Redesigning a nanobody against the putative mRNA interferase YoeB

The target was YoeB, a putative mRNA interferase from Bacteroidota, or possibly one domain of it. Its binding site comprised a strand, the neighbouring helical surface and the loop at the amino terminus.

Target sequence: MGYGKFQITFTEKAITHLSFWQKSGNKVIIKKIEQLPESISNTPAEGIGKPELLKHELAGRYSRRISHEHRIVYRVDGDTVYILSLKGNY

Starting nanobody: QVQLVESGGRLVQTGGSLRLSCAASGDVISDLALGWFRQAPGKEREFVAAITWEDGKTYYADSVAGRFTISRDNAKNTVALQMNSLKPEDTAIYYCAAGIPLGRRMYVQYWGQGTQVTVSS

Folding the sequences together gives this model.
């Protein structure tokens, strides 16, 4: 709430991905998904997880690494970051 | 989409008790923690209490611990805040919130409209 310059909003798809990871018991991934949104809220285009601006989608989406197989995908609109996915490789 | 509707805010005297209620509706509600924030005049909105859906784990701000109790009824999708030993410092607009607890933070995704609690001396 008092952290970062950007508000973080999770889409319904992203919420289901969070629930999946939390129930999975995968401590490595859970730790990453706790750290990434805070970094994103401070500096959406740079920080941990090797941020990358994606192509072929004109929405200006970004990706950061959770693991070899999984990425956090998000877009920035005004003062809000929309987290679109936390499962799968983009 | 999630909608949150608070009720129960009113004027009470110091030392009194009050129960707030919040009706929650919408998709993915079982994936969210439900909780309460409050905002006193001229101050930033602050966390009060939260409860997770599946294991019912509760969290409280230090300023209310031991005096306030959060509970939820999953069958009715309601969350309640029992406020005892009220102080004038508890005067605020109380907002129901639905959000995602990650680490030590709750990322609020949906807010209610708020209900006014006033504690008089």
């Amino acid at each position: 709430m008092g952290y970062g310059k950007f508000q973080i909003t999770f889409t319904e798809k992203a919420i289901t991905h969070l629930s999946f990871w939390q129930k999975s018991g995968n401590k490595v991934i859970i730790k990453k998904i706790e750290q990434l949104p805070e970094s994103i809220s401070n500096t959406p285009a740079e920080g941990i997880g090797k941020p990358e601006l994606l192509k072929h989608e004109l929405a200006g989406r970004y990706s950061r690494r959770i693991s070899h197989e999984h990425r956090i995908v998000y877009r920035v609109d005004g003062d809000t970051v929309y987290i679109l996915s936390l499962k799968g490789n983009y | 989409q999630v909608q949150l509707v608070e009720s129960g805010g009113r004027l009470v005297q110091t030392g009194g008790s009050l129960r707030l209620s919040c009706a929650a509706s919408g998709d993915v509600i079982s994936d969210l923690a439900l909780g309460w924030f409050r905002q006193a005049p001229g101050k930033e909105r602050e966390f009060v209490a939260a409860i997770t859906w599946e294991d019912g784990k509760t969290y409280y701000a230090d300023s209310v611990a031991g005096r306030f109790t959060i509970s939820r009824d999953n069958a009715k999708n309601t969350v309640a805040l029992q406020m005892n030993s009220l102080k004038p410092e508890d005067t605020a607009i109380y907002y129901c919130a639905a959000g995602i607890p990650l680490g030590r933070r709750m990322y609020v995704q949906y807010w209610g409209q708020g209900t006014q609690v006033t504690v008089s001396s």

Residues were numbered sequentially along each chain, not by an antibody scheme. Every structure and every effect on binding came from computation rather than experiment.

The starting binder engaged the site mainly through its third complementarity-determining loop, CDR3. Its Gln109 hydrogen-bonded to the target's strand backbone at Ile8 and Phe10, its Ile100, Leu102 and Tyr107 covered largely hydrophobic surface, and its Arg105 formed a salt bridge with target Glu38. CDR1 lay against target Glu12 and Ile15. Each mutant was built from, and compared with, the best design so far, called the baseline.

1. Scoring Glu54Tyr, Gly103Arg and Gln109Phe together suggested far poorer binding. The mutant could not be placed reliably on the target. In the baseline, binder Glu54 had no steady contact and Gly103 only grazed target Glu34, whereas Gln109 bonded to the target's strand. A phenylalanine side chain cannot make those hydrogen bonds, which offered a plausible cause, although no swap was isolated.

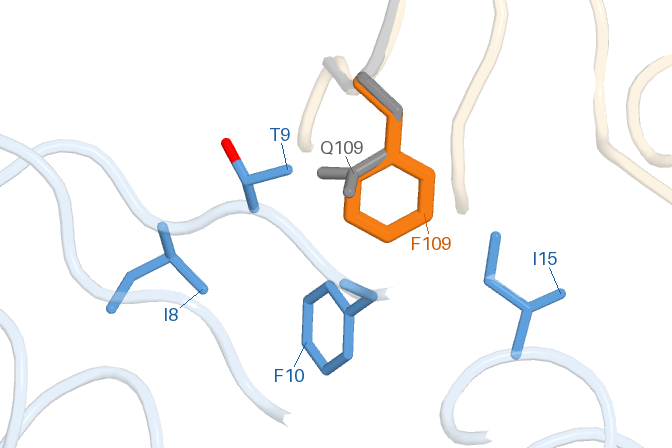
Gln109Phe is laid onto the baseline pose, with the old side chain gray, the new one orange and target Ile8, Thr9, Phe10 and Ile15 blue. Only one of the repeated predictions is pictured each time, with dashes for its possible hydrogen bonds; the text goes by what most predictions agree on, which may be fewer bonds.

2. With Leu102Trp, Arg105Trp and Tyr107Arg, the modelled complex seemed far more loosely bound, and no dependable arrangement emerged. Binder Leu102 had rested on target Leu18 and Glu34, and binder Tyr107 on target Ile8, Phe10 and Pro37. Adding bulky rings while bringing a charge onto hydrophobic surface may have spoiled the fit of the whole loop.

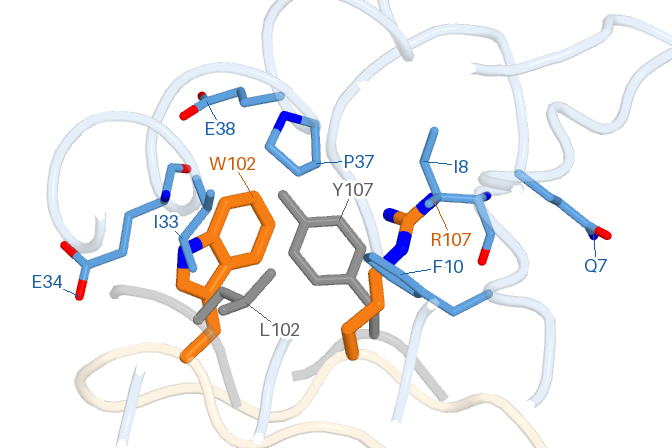
Leu102Trp and Tyr107Arg are laid onto the baseline pose near target Ile8, Phe10, Glu34 and Pro37.

3. Given Gly103Asp alone, the binder was predicted to bind worse. The glycine had only brushed target Glu34, but the aspartate put a negative charge beside it. Repulsion probably disturbed the loop, since binder Leu102 left target Leu18, binder Arg105 left target Tyr3, and binder Gln109 lost its hydrogen bond to target Ile8.

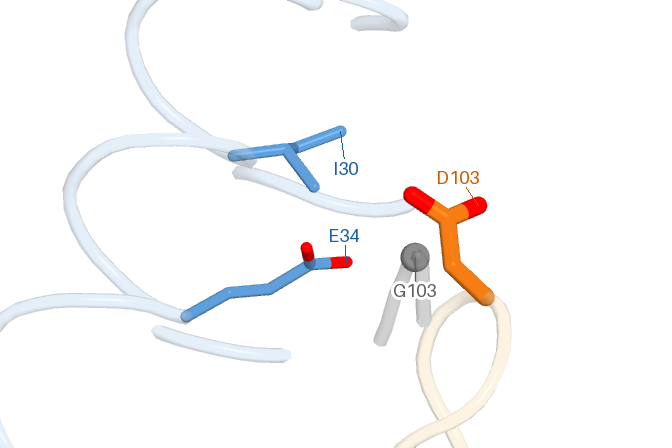
Gly103Asp is shown with target Ile30 and Glu34, the old binder laid onto the new pose.

4. Gly103Asn, Arg105Phe and Tyr107Leu rendered the binder far less sticky in the prediction. Its position was too uncertain to assign new contacts. The swaps removed the charge that had paired with target Glu38 and the ring that had covered target Ile8 and Phe10, but their shares of the loss could not be separated.

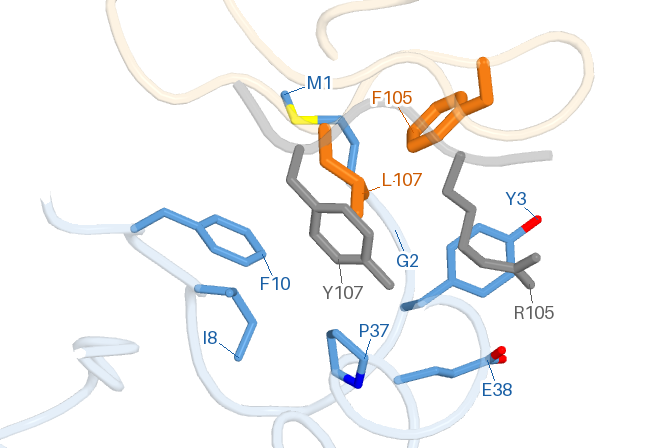
Tyr107Leu and Arg105Phe are laid onto the baseline pose near target Tyr3, Ile8, Phe10 and Glu38.

5. Scoring Gly99Leu suggested better binding, and this mutant became the baseline. Neither residue at this CDR3 position touched the target steadily. Elsewhere, binder Asp31 gained contact with target Ser19 and binder Leu102 with target Ile33, while binder Gln109 lost its bond to target Ile8. The benefit was presumably indirect, perhaps because leucine restricts a backbone more than glycine does.

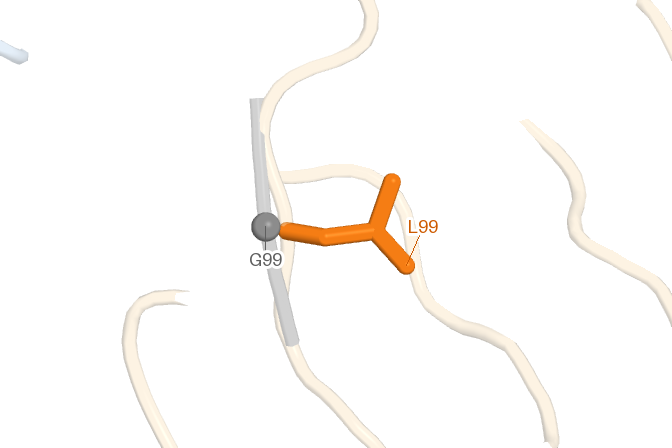
Gly99Leu is shown with no target residue close enough to be drawn.

6. With Asp31Leu and Trp53Ser, the computed complex seemed more tightly bound, and both swaps were carried forward. Binder Asp31 had touched target Ile15 and hydrogen-bonded to Ser19. Leucine gave up that bond but lay across target Ile15, Thr16 and Ser19, and binder Gln109 regained its bond to target Ile8. A nonpolar side chain probably suited this helix face better, although the CDR2 swap at position 53, which had no steady contact before or after, may also have contributed.

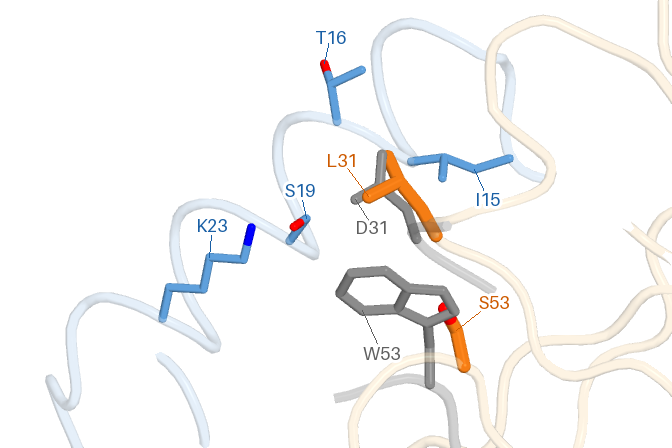
Asp31Leu and Trp53Ser are shown with target Ile15, Thr16, Ser19 and Lys23.

7. Given Leu31Gln and Tyr107Leu, the binder was expected to bind far worse. Its Gln31 kept only target Ser19, and its Leu107 met target Tyr3 instead of Ile8 and Phe10. New hydrogen bonds formed elsewhere, to target Gln22 and the backbone of target Gly2, but apparently could not repay the loss of hydrophobic cover on helix and strand.

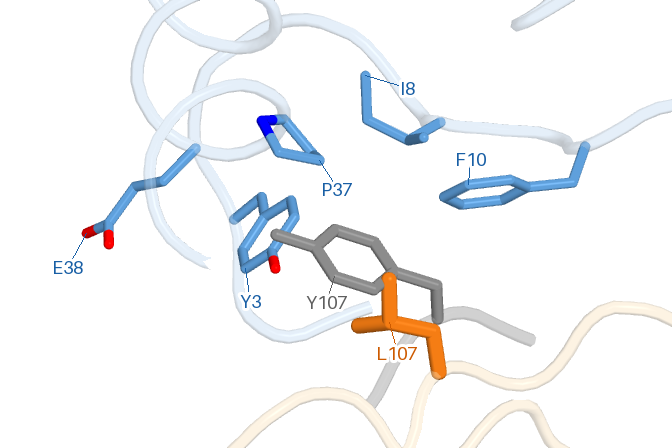
Tyr107Leu is shown with target Tyr3, Ile8, Phe10, Pro37 and Glu38.

8. Asp27Ile, Gly103Ser and Arg104Asn left the modelled binder less sticky. Locally the swaps looked attractive: Ile27 removed a like charge near target Glu12, Ser103 hydrogen-bonded to target Glu34, and Asn104 replaced a salt bridge to target Glu38 with hydrogen bonds to that residue and the Glu34 backbone. However, binder Ile100, Leu102 and Arg105 lost packing against target Leu18, Ile33 and Glu38, respectively, which may have outweighed the polar gains.

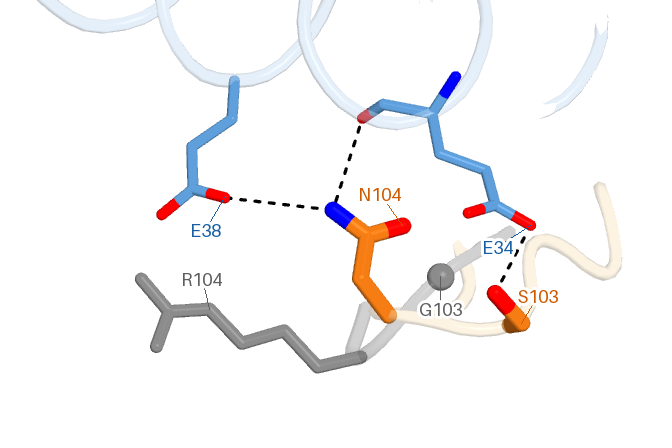
Arg104Asn and Gly103Ser are shown with target Glu34 and Glu38.

9. Scoring Arg105Ser, Val108Phe and Gln109Glu suggested far poorer binding, with no trustworthy placement of the binder. Glutamate resembles glutamine in shape but lacks the amide that donates hydrogen bonds, so it may have failed against the backbone of target Ile8 and Phe10. Shortening binder residue 105 beside target Glu38, or enlarging residue 108 beside target Ile8, could also have mattered.

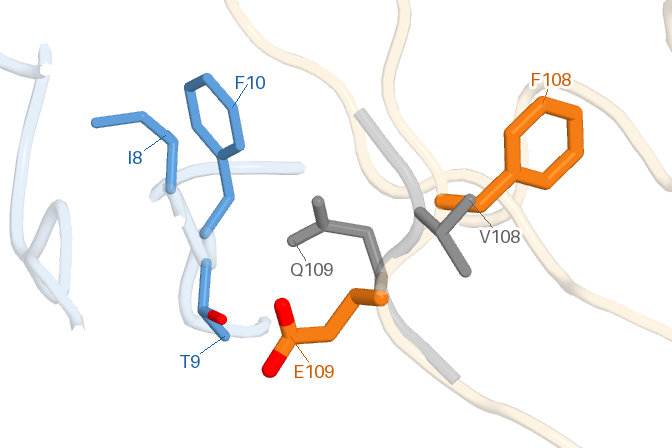
Gln109Glu and Val108Phe are laid onto the baseline pose near target Ile8, Thr9 and Phe10.

10. With Pro101Phe and Val108Ile, the predicted complex seemed about as tightly bound, and the baseline stayed. Before and after, binder residue 101 merely skimmed target Gln22, as residue 108 did target Ile8, so the larger side chains apparently found little to grip. A new hydrogen bond from the backbone of binder Gln1 to target Glu12 brought no evident benefit.

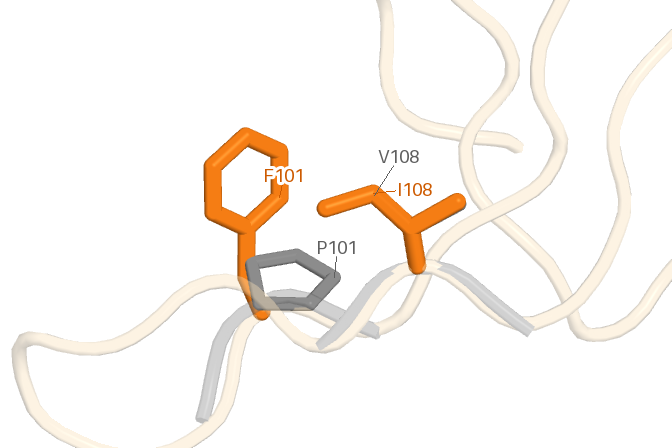
Val108Ile and Pro101Phe are shown with no target residue close enough to be drawn.

11. Given Leu31Met and Arg104Phe, the binder was predicted to bind much as before, and neither swap was kept. Methionine covered target Ile15, Thr16 and Ser19 just as leucine had, consistent with a preference for nonpolar side chains there. Binder Phe104 made no lasting contact, which suggested that the salt bridge from Arg104 to target Glu38 was dispensable.

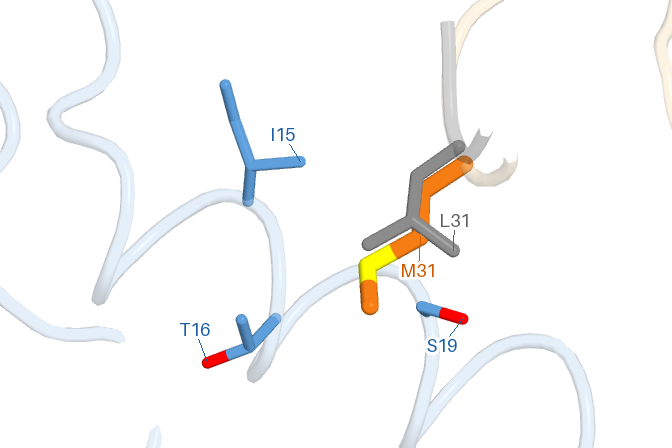
Leu31Met is shown with target Ile15, Thr16 and Ser19.

12. Asp27Arg alone made the modelled binder neither noticeably more nor less sticky, so the baseline stood. The swap removed a negative charge near target Glu12, and the arginine rested against that glutamate without forming a salt bridge. Water may have screened these charges enough that relieving their repulsion mattered little.

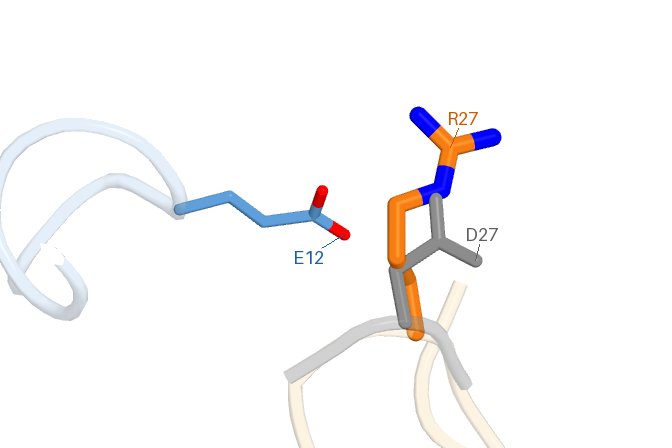
Asp27Arg is shown with target Glu12.

13. Scoring Val28Arg, Arg105Leu and Met106Leu suggested poorer binding. Binder Val28 had sat against target Glu12 and Ile15, whereas Arg28 lay on target Thr16, which binder Leu31 no longer reached. Binder Leu32 also lost target Ile15. In CDR3, Leu105 still touched target Glu38 but lacked the salt bridge and the contacts with target Tyr3 and Ser41, while residue 106 stayed out of steady contact. Disturbed CDR1 packing was one plausible cause.

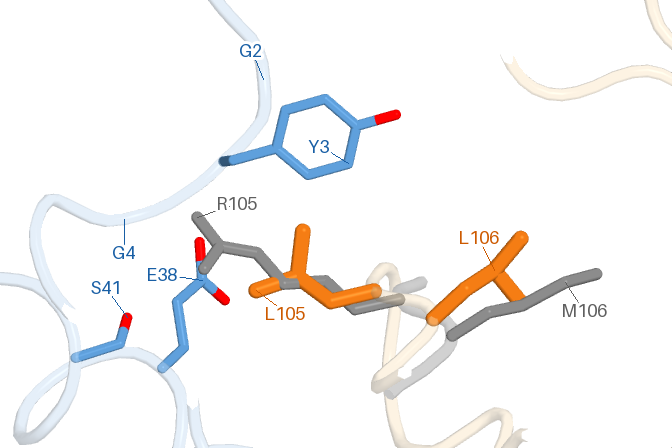
Arg105Leu and Met106Leu are shown with target Tyr3, Glu38 and Ser41.

14. With Arg105Glu and Tyr107Met, the computed complex seemed far more loosely bound. Binder Glu105 kept only target Tyr3 and now shared the charge of its former partner, target Glu38. Binder Met107 touched target Tyr3 and Ile8 but missed Phe10, against which binder Gln109 also stopped packing. Charge repulsion, the missing aromatic ring or both may have been responsible.

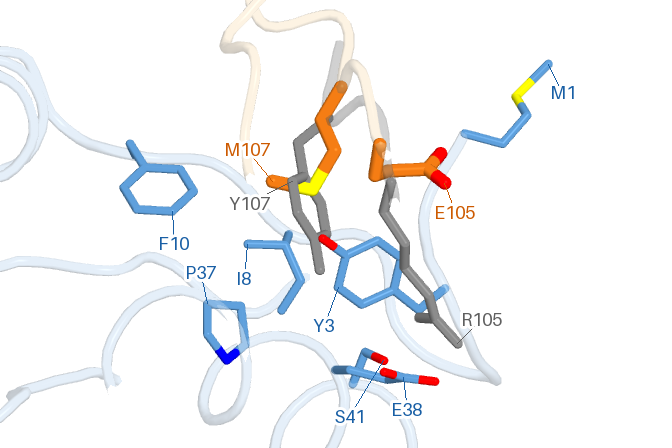
Tyr107Met and Arg105Glu are shown with target Tyr3, Ile8, Phe10 and Glu38.

15. Given Asp27Arg, Ile100Val and Pro101Leu, the binder was expected to bind better, and all three swaps entered the baseline. This time binder Arg27 formed a salt bridge with target Glu12. Binder Val100 kept the contacts with target Phe10 and Leu18, and Leu101, like proline, hardly reached target Gln22. Because Asp27Arg alone had been neutral, the gain probably involved the CDR3 swaps, either in their own right or by helping the bridge form.

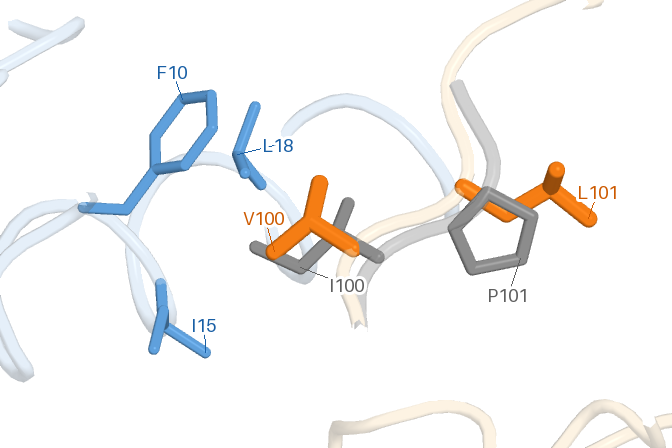
Ile100Val and Pro101Leu are shown with target Phe10, Ile15 and Leu18.

16. Arg105Gln and Val108Ile left the binder about as sticky in the prediction, and were not retained. Binder Gln105 lay against target Glu38 without the salt bridge or the contact with target Tyr3. Binder Ile108 only grazed target Ile8, and both it and framework Phe37 were now off target Met1. The lost contacts therefore appeared to contribute little.

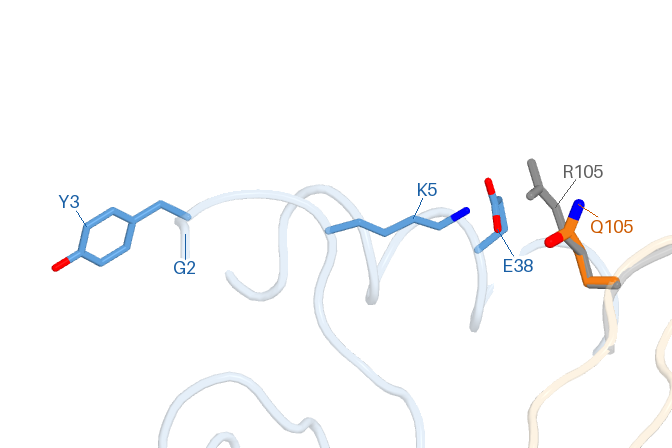
Arg105Gln is shown with target Gly2, Tyr3, Lys5 and Glu38.

17. Scoring Arg105Asn suggested essentially unchanged binding, and the baseline kept its arginine. Asparagine replaced the salt bridge, and the packing against target Tyr3 and Glu38, with a hydrogen bond to Glu38. This isolated swap indicated that a neutral polar partner could serve that glutamate about as well as a positive one.

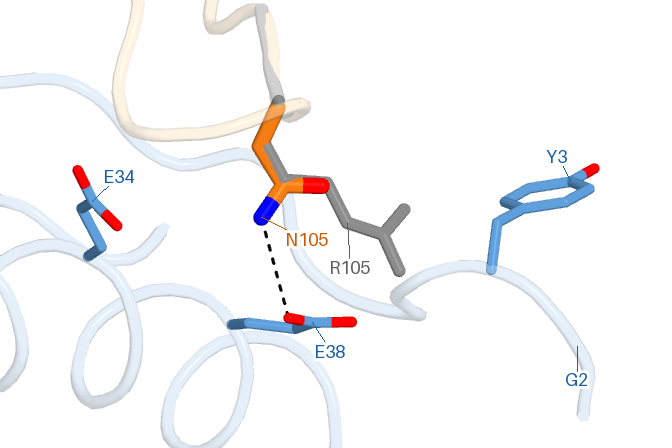
Arg105Asn is shown with target Gly2, Tyr3, Glu34 and Glu38.

18. With Val108Phe and Tyr110Pro, the modelled complex seemed far more loosely bound and had no reliable geometry. Binder Val108 had touched target Met1, and Tyr110 had scarcely met target Glu12, so direct contacts explained little. Both flanked binder Gln109, however, and a bulky ring or a proline, which lacks a backbone amide hydrogen, may have distorted that segment.

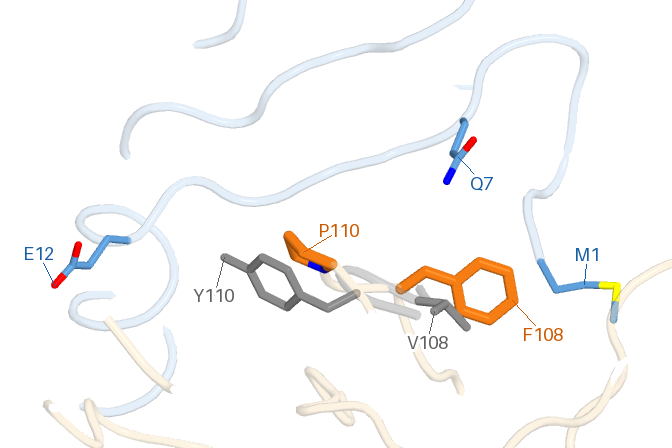
Val108Phe and Tyr110Pro are laid onto the baseline pose near target Met1, Gln7 and Glu12.

The best design overall was mutant 15, which carried Asp27Arg, Asp31Leu, Trp53Ser, Gly99Leu, Ile100Val and Pro101Leu. It was predicted to bind far better than the starting nanobody, and its interface was modelled with confidence.

Final nanobody: QVQLVESGGRLVQTGGSLRLSCAASGRVISLLALGWFRQAPGKEREFVAAITSEDGKTYYADSVAGRFTISRDNAKNTVALQMNSLKPEDTAIYYCAALVLLGRRMYVQYWGQGTQVTVSS

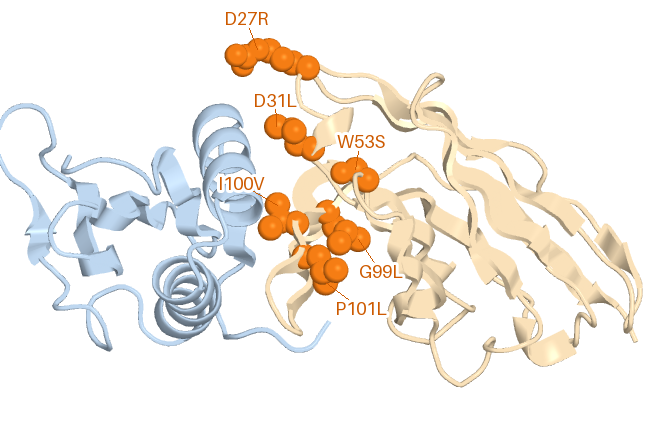
The whole final complex is shown with the target pale blue, the binder pale orange and the side chains that differ from the start as orange spheres.

Taken together, the predictions favored a binder anchored on the target's strand, with Gln109 hydrogen-bonding to the backbone and Tyr107 covering target Ile8 and Phe10. Every mutant that replaced either fared far worse, although always alongside other swaps. Aliphatic side chains at binder positions 100 and 102 covered target Phe10 and Leu18, while binder Val28, Leu32 and a leucine or methionine at 31 suited the helix around target Ile15. Leucine at binder position 99 helped without steady target contact.

At the target's glutamates, the predictions allowed more freedom. Arginine, glutamine or asparagine at binder position 105 served target Glu38, and binder Arg27 opposite target Glu12 was favored only in combination. The clearest thing to avoid was aspartate at binder position 103, beside target Glu34, where no mutant improved on glycine. Combined swaps also cautioned against glutamate at binder position 105, arginine at 28, phenylalanine at 108 and proline at 110, and against trading hydrophobic packing for extra hydrogen bonds.